The target was a JAB domain-containing protein from Pseudomonadota.

Target sequence: MTVRVPKEIVARTIDVLRRGGAVECEAVVLWLGRGPRGAERIEEAYRPDQIAEKDFFRIPPAAMKDLMAHLRRTRLQVVAQVHSHPGRAFHSEADDEWAIVRNRGALSLVVPRFGAGATVANFMDQTAMYRLSDDDMWIAVPDEDVPDVVEVA

Starting minibinder sequence: RDLRRLLRLLLEAAENKNFFEFFQLALAVYRYLKESPDGSSDDLDAFFDEVDAALDNFTEEGFDDFVFAPRR

Folding the sequences together gives this model.
């Protein structure tokens, strides 16, 4: 079973992350979709309103309220979060603690270098992917297993 | 049973004014309700009504200082 993400959603994700990178800021995008856990089809790259600050960004409560209203209207579900780092792609302790998505099987993708080298074709190869275990631990998905978890269509 | 626990934690987060935890729990409860074989549109609407009310309290009280910080 794999999560399916359309190429245009990957392209929009890269665009959002690179726009943050143009001002040396990290950014986050949520992949919203439908379907059973582990086999969702991604329908939208949703950028919550976010404020870039020195060394971090924040998402104010109004932006989270807007996301909940959007989910109510569309009945989409948050399948993954995708955020950028200035350097290497990995999940820090802060990323573990402050992840937006915490349901079982949730995915977290980290994109290196603000997405500067990312293309639709190489996106999954560039990311570090983590999945939330039943024990509420972010477990790195080995690179060889990534195609079994997410498929770009 | 898992839903009852999530709902209890959600209420506690609202009472403690812990916006970030409340939001994480709301997304988890939403996903649980959508995956329920007996889930109904009325249950989802009731859930969203309660979440909207709680979130309005957070924003009306000026809780805009929660920070999702990328960290090293």
């Amino acid at each position: 079973m794999t999560v399916r993400v359309p190429k245009e959603i990957v392209a929009r994700t890269i665009d959002v992350l690179r726009r943050g990178g143009a001002v040396e800021c990290e950014a986050v995008v949520l992949w919203l979709g439908r379907g059973p856990r582990g086999a969702e089809r991604i329908e939208e790259a949703y950028r919550p309103d976010q404020i870039a600050e020195k060394d971090f960004f924040r998402i104010p409560p109004a932006a989270m309220k807007d996301l909940m209203a959007h989910l109510r209207r569309t009945r989409l579900q948050v399948v993954a979060q995708v955020h950028s780092h200035p350097g290497r792609a990995f999940h820090s302790e802060a990323d573990d603690e402050w992840a937006i998505v915490r349901n079982r099987g949730a995915l977290s993708l980290v994109v290196p270098r603000f997405g500067a080298g990312a293309t639709v074709a190489n996106f999954m190869d560039q990311t570090a992917m983590y999945r939330l275990s039943d024990d509420d631990m972010w477990i790195a998905v080995p690179d060889e297993d990534v195609p079994d978890v997410v498929e770009v269509a | 049973r898992d839903l009852r626990r999530l709902l209890r934690l959600l209420l506690e987060a609202a009472e403690n004014k812990n916006f970030f935890e409340f939001f994480q729990l709301a997304l988890a409860v939403y996903r649980y309700l959508k995956e329920s074989p007996d889930g109904s549109s009325d249950d989802l609407d009731a859930f969203f009504d309660e979440v909207d009310a709680a979130l309005d309290n957070f924003t009306e009280e000026g809780f805009d200082d929660f920070v999702f910080a990328p960290r090293r």

All structures were computed, and every effect reported here reflects a prediction about the interface, not a measurement.

The first design changed the binder's L to A at position 44, F to Y at 66 and F to M at 68. L44 and F66 had only grazed the target, while F68, in the tail loop, lay against target I59, M64 and W98. It ranked worse than the start, which remained the working design. The methionine met target R58 and W98 but missed I59 and M64; no single edit could be blamed.

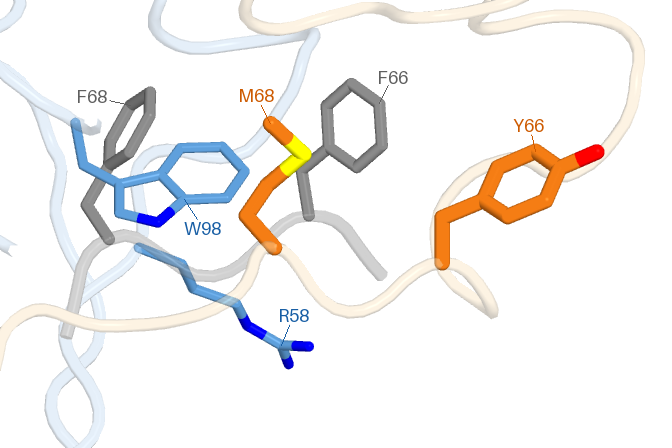
F to M at 68 and F to Y at 66 near target R58 and W98, with old side chains gray, new ones orange and target residues blue. Only one of the repeated predictions is pictured each time, with dashes for its possible hydrogen bonds; some don't hold up in repeat predictions, and the text doesn't count them.

Next came A to L at position 26, R to Y at 71 and R to A at 72. Binder A26 had brushed target M68, R71 had a backbone hydrogen bond to target S92, and binder R72 formed a salt bridge with target E26. Predicted binding was weaker. The leucine reached target M68 and the tyrosine target D55, perhaps too little to repay the lost polar contacts.

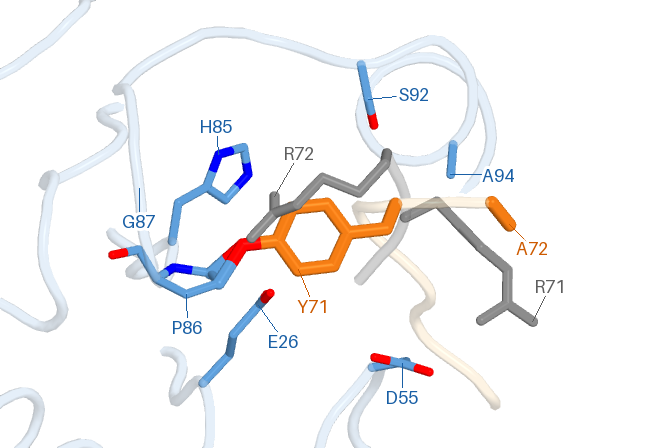
R to Y at 71 and R to A at 72, with target E26, D55 and S92.

A lone edit, F to S at position 68, removed the ring resting on target I59, M64 and W98. The design ranked about the same and was set aside. Serine only skimmed target R58, so the ring appeared dispensable.

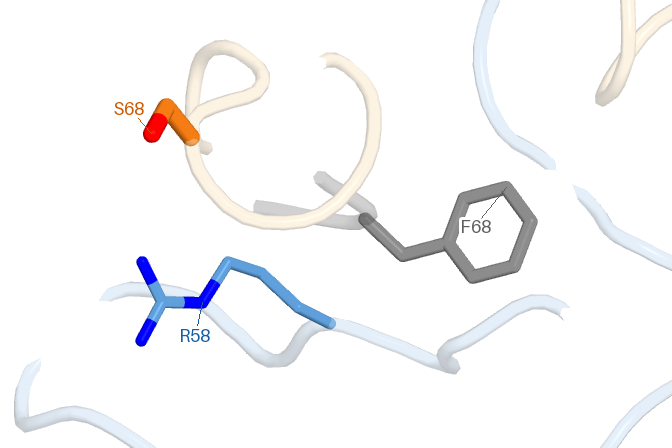
F to S at 68, beside target R58.

Helix 2 then received F to M at position 19, Q to N at 24 and E to V at 35. The old residues had contacted, respectively, target P61 and M64, A99 and R102, and R37. This design ranked worse. Asparagine added a hydrogen bond to the target's I100 backbone, but methionine lost target M64 and valine could not pair with target R37, either of which may have mattered.

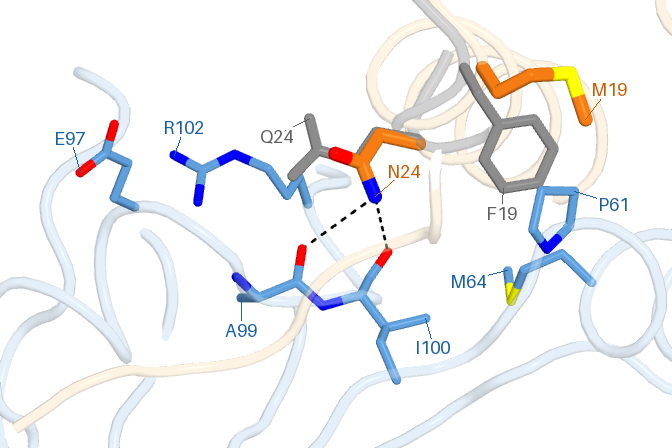
Q to N at 24 and F to M at 19, with target P61, M64, A99 and I100.

Another design combined F to Y at position 48, D to Q at 56 and R to T at 72. In helix 3, F48 had nestled against target M68, L71 and R72, while the charged residues paired with target K65 and E26. Predicted binding weakened. Tyrosine hydrogen-bonded to the target backbone but left L71, and threonine touched target H85. Both salt bridges vanished, plausibly compounding poorer hydrophobic packing.

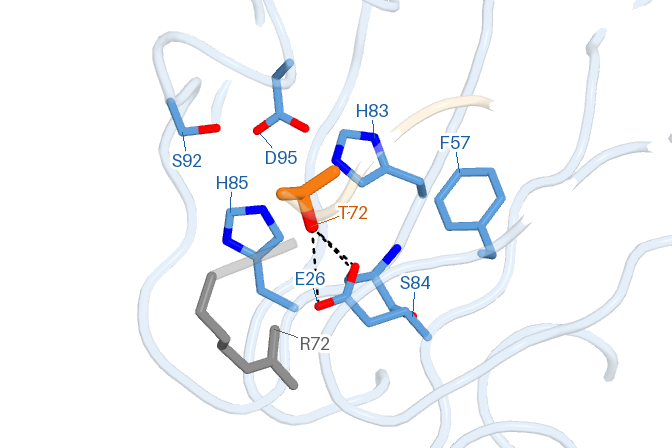
R to T at 72, near target E26 and H85.

The edits F to W at position 23, A to G at 26 and T to V at 59 followed. F23 had sat among target M64, L67, M68 and I100, with A26 near target M68 and T59 on target P61. Predicted binding was essentially unchanged, and the edits were dropped. Tryptophan kept those partners and hydrogen-bonded to the target's I100 backbone, suggesting room for a larger ring, at least alongside glycine.

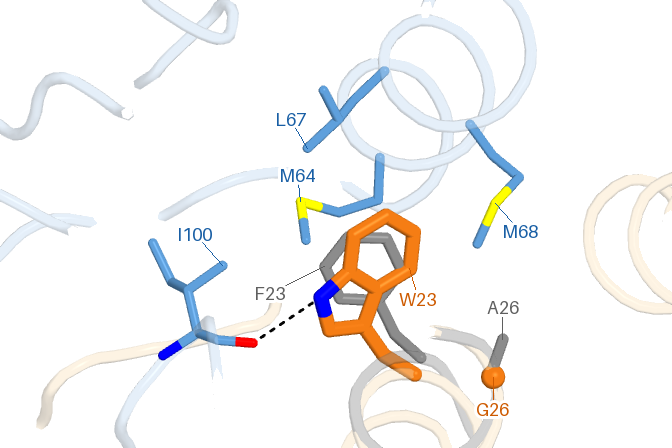
F to W at 23 and A to G at 26, with target M64, L67, M68 and I100.

The next design carried F to I at position 19, L to Y at 44 and P to S at 70. F19 had covered target P61 and M64, L44 grazed target R75, and P70 lay on target F56 and F57. It ranked level and was not adopted. Isoleucine retained only target M64 and serine made little contact, losses possibly offset by tyrosine settling against target R75.

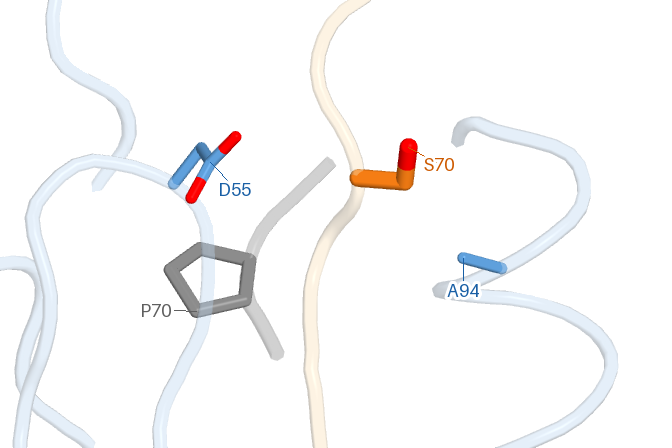
P to S at 70, near target D55 and A94.

F to M at position 20, E to Y at 35 and F to Q at 48 altered residues that had met target W98, target R37 and the target's M68/L71/R72 patch, respectively. Predicted binding was far weaker. Methionine stayed on target W98, and tyrosine traded a salt bridge for hydrogen bonds to target G35 and E40. Glutamine lost target L71, and its polar amide probably suited that oily patch poorly.

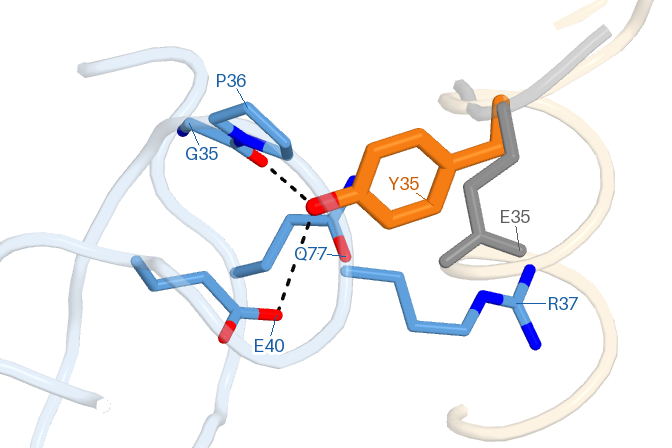
E to Y at 35, among target G35, P36, R37, E40 and Q77.

Then came F to V at position 23, Y to L at 30 and F to L at 66. F23 had spanned the target surface from M64 to I100, Y30 touched target L71, L76 and Q77 and hydrogen-bonded to nearby backbone, and F66 was peripheral. The design ranked worse. Valine reached only target M64, and L30 only target M68, so the smaller side chains likely left both sites underfilled.

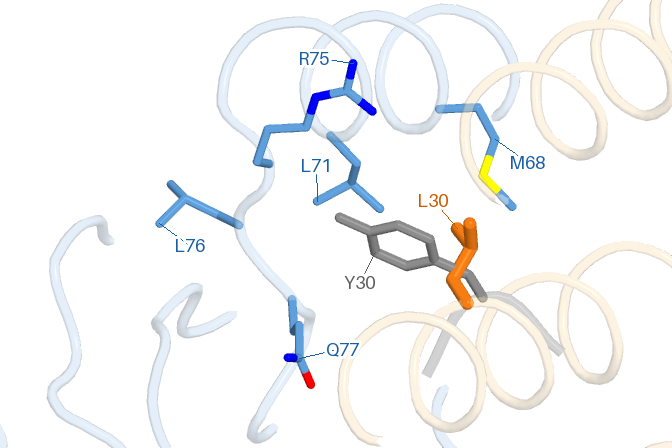
Y to L at 30, with target M68, L71, L76 and Q77.

Y to Q at position 30 was tried with F to W at 66 and R to N at 72, replacing the ring on target L71, a glancing contact with target R58 and the partner of target E26. Weaker binding was predicted. Glutamine kept a hydrogen bond to the target's L76 backbone without the packing, and asparagine had no lasting contact. Tryptophan's contact with target R58 apparently did not compensate.

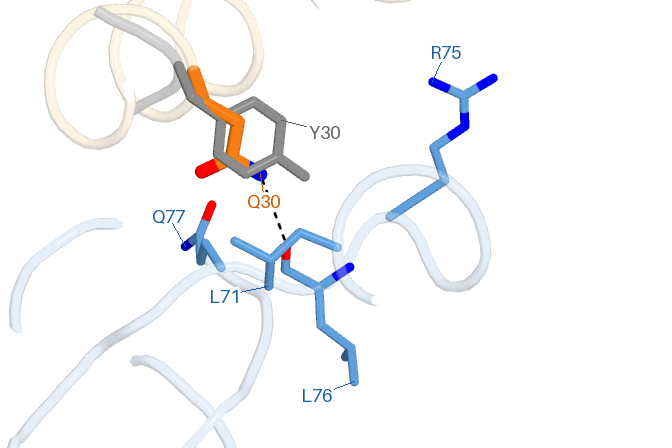
Y to Q at 30, with target L71, R75, L76 and Q77.

On its own, F to L at position 68 replaced the ring against target I59, M64 and W98. Predicted binding hardly moved, and the start remained the working design. Leucine merely brushed target F57, R58 and W98, again implying that little depended on this ring.

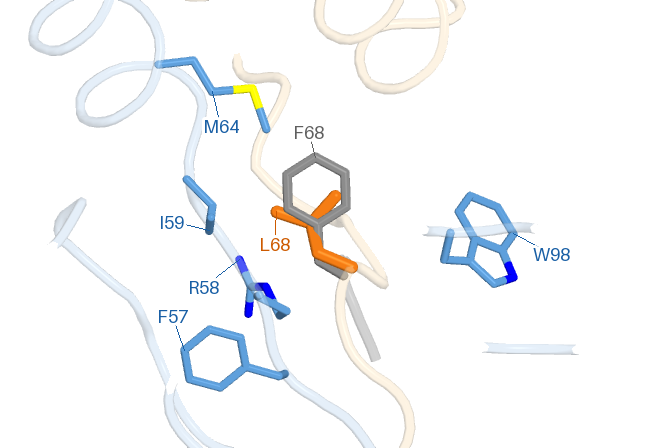
F to L at 68, with target F57, R58, I59, M64 and W98.

Another single edit, F to L at position 20, changed the helix 2 residue lying on target W98. It ranked better and became the working design. Leucine kept that contact, while binder F19 gained target P60, F22 gained target M64, and Q24 hydrogen-bonded to the target's E97 backbone. Although some other contacts lapsed, the smaller side chain may have let the helix seat more favorably.

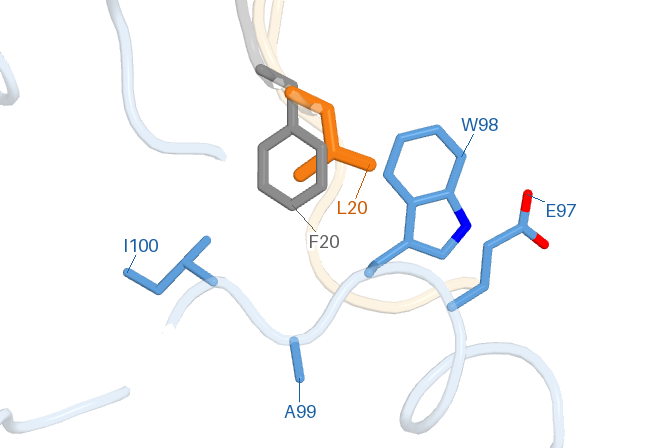
F to L at 20, with target E97, W98, A99 and I100.

Onto this went A to M at position 28, Y to H at 30 and S to D at 41. A28 and S41 had lacked stable partners, while Y30 engaged target L71, R75 and L76. Predicted binding was stronger, and all three edits joined the working design. Methionine lay along target R102, histidine met target L71 and Q77 without tyrosine's hydrogen bonds, and aspartate paired with target R75 in place of binder D45. Recruiting idle positions plausibly helped, though no edit was isolated.

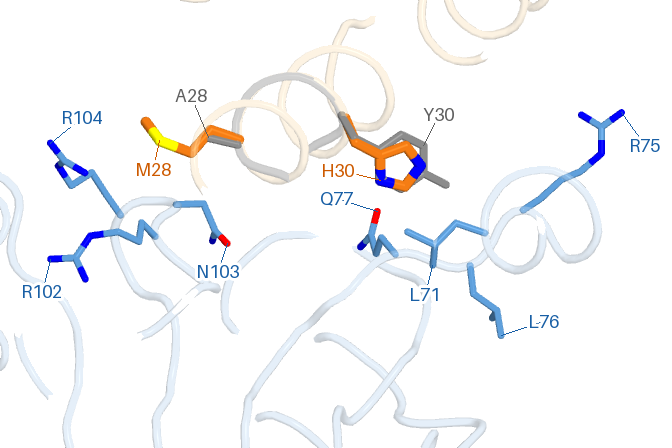
Y to H at 30 and A to M at 28, with target L71, Q77 and R102.

The following design made E to Q at position 35, F to V at 63 and A to R at 69. E35 had paired with target R37, F63 had no regular partner, and A69 hovered near target E26, F56 and D95. It ranked about the same and was not kept. Arginine leaned on target F56, and glutamine's hydrogen bonds to target G35, R37 and Q77 perhaps replaced the salt bridge.

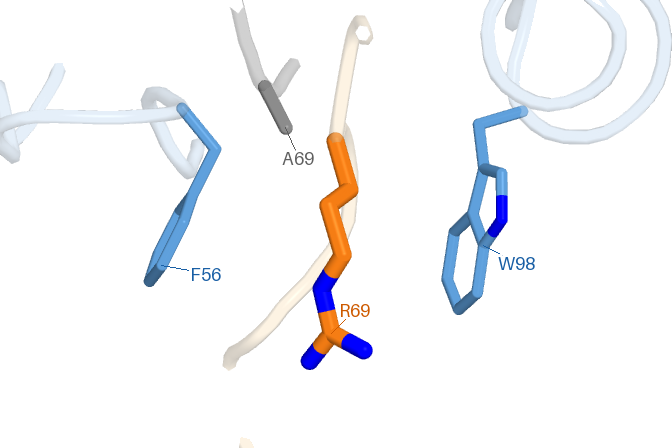
A to R at 69, with target F56 and W98.

D to Q at position 41, F to Q at 48 and R to Q at 71 came together. These residues had engaged target R75, the target's M68/L71/R72 patch, and target F90 and S92. The result ranked worse than the working design. Q41 touched target R75 without a salt bridge, Q71 only grazed target D55, and Q48 again lost target L71, consistent with a preference for phenylalanine there.

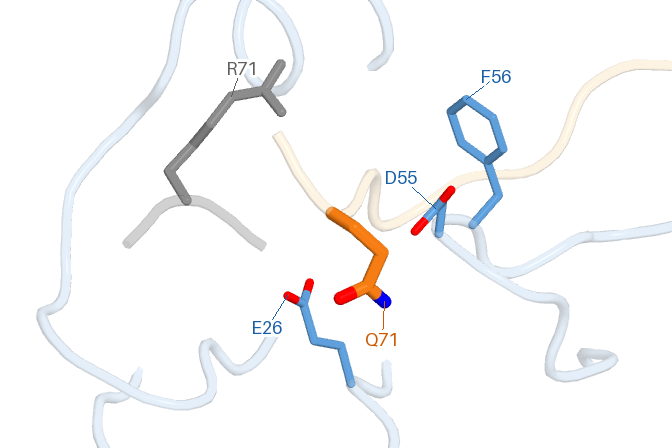
R to Q at 71, near target E26, D55 and F56.

Next were L to R at position 20, D to P at 65 and A to R at 69. L20 had rested on target W98, D65 paired with target R58, and A69 made only light contacts. Predicted binding stayed similar, leaving the working design in place. R20 kept target W98 and formed a salt bridge with target E97, possibly balancing the one proline gave up, while R69 met target F56.

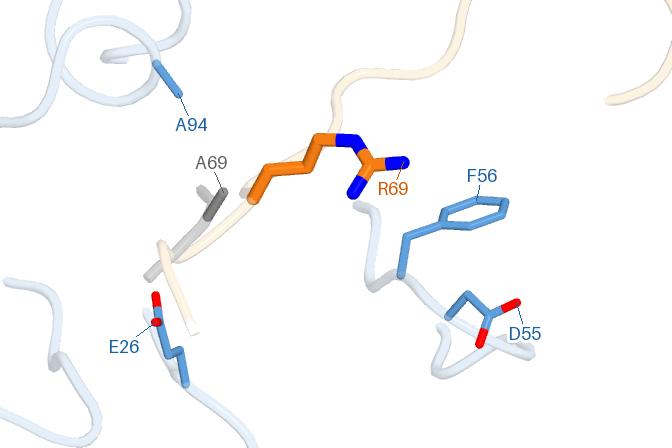
A to R at 69, with target E26, D55, F56 and A94.

A to R at position 69 was then tested alone, where alanine had skirted target E26 and D95. The ranking was about the same, and alanine stayed. Arginine formed salt bridges with both acids and hydrogen-bonded to target H83. These contacts did not explain the lack of gain, though stripping water from charged groups can be costly.

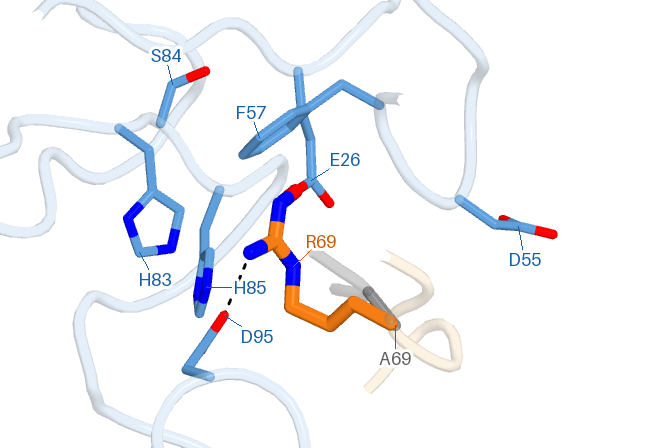
A to R at 69, among target E26, H83, H85 and D95.

E to S at position 35, F to R at 48 and F to L at 66 replaced residues touching target R37, the target's M68/L71/R72 patch and, by now, target I59, W98 and I100. This design ranked far worse. It could not be placed reliably on the target, so no new contacts could be read. Putting a charge on the hydrophobic patch, beside target R72, was one plausible cause.

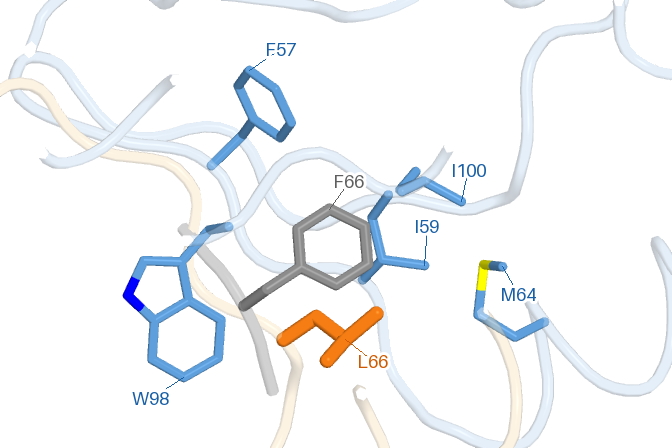
F to L at 66, with target I59, W98 and I100.

F to Y at position 19 was joined by D to R at 65 and F to L at 68. F19 had covered target P60, P61 and M64, D65 paired with target R58, and F68 now lay among target F57, H83, W98 and A99. Predicted binding was comparable, and the edits were not retained. Tyrosine added hydrogen bonds to the backbone of target I59 and P60, perhaps offsetting an arginine that disengaged and a leucine that kept only target W98.

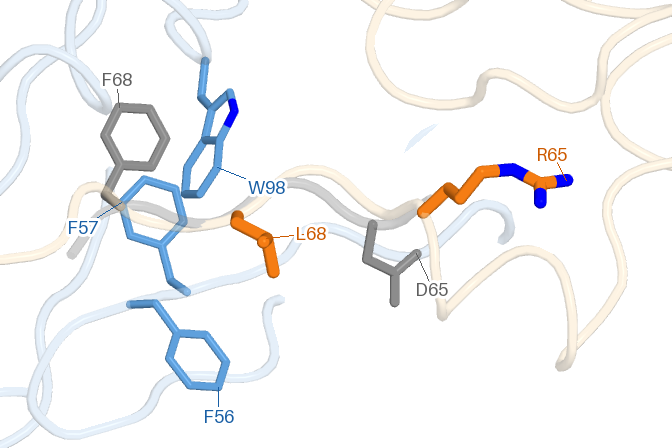
F to L at 68 and D to R at 65, with target F56, F57 and W98.

The best design overall carried F to L at position 20, A to M at 28, Y to H at 30 and S to D at 41. It ranked far better than the start, with a confidently predicted interface.

Final sequence: RDLRRLLRLLLEAAENKNFLEFFQLALMVHRYLKESPDGSDDDLDAFFDEVDAALDNFTEEGFDDFVFAPRR

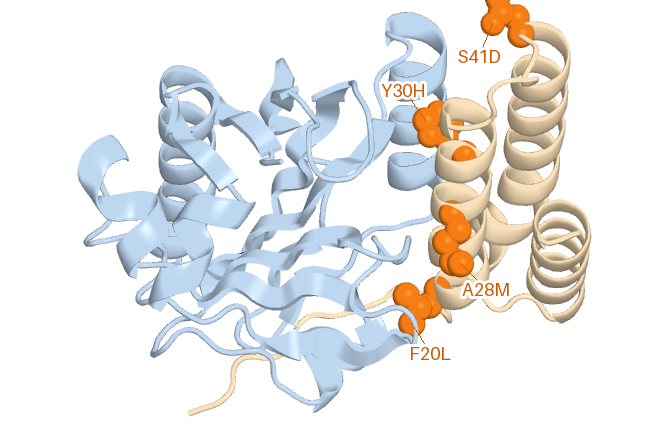
The final complex, with the target pale blue, the binder pale orange and side chains that differ from the start as orange spheres.

The predictions favored a hydrophobic face on binder helices 2 and 3, laid over target M64, L67, M68, L71 and I100. That meant a large aromatic at binder position 23, phenylalanine at 48, a ring such as histidine or tyrosine at 30, and leucine rather than phenylalanine at 20, the only gain traced to a single edit. Around this core, the preferred design set M28 against target R102, Q24 against the target backbone, and helix 3 aspartates opposite target K65, R72 and R75.

The tail was less decisive: position 68 accepted serine or leucine, and extra salt bridges from 69 brought no predicted gain, although designs replacing binder R72 all ranked worse. The main changes to avoid, judging from combined edits only, were a small side chain at 23, loss of the ring at 30 and, above all, a polar or charged group at 48.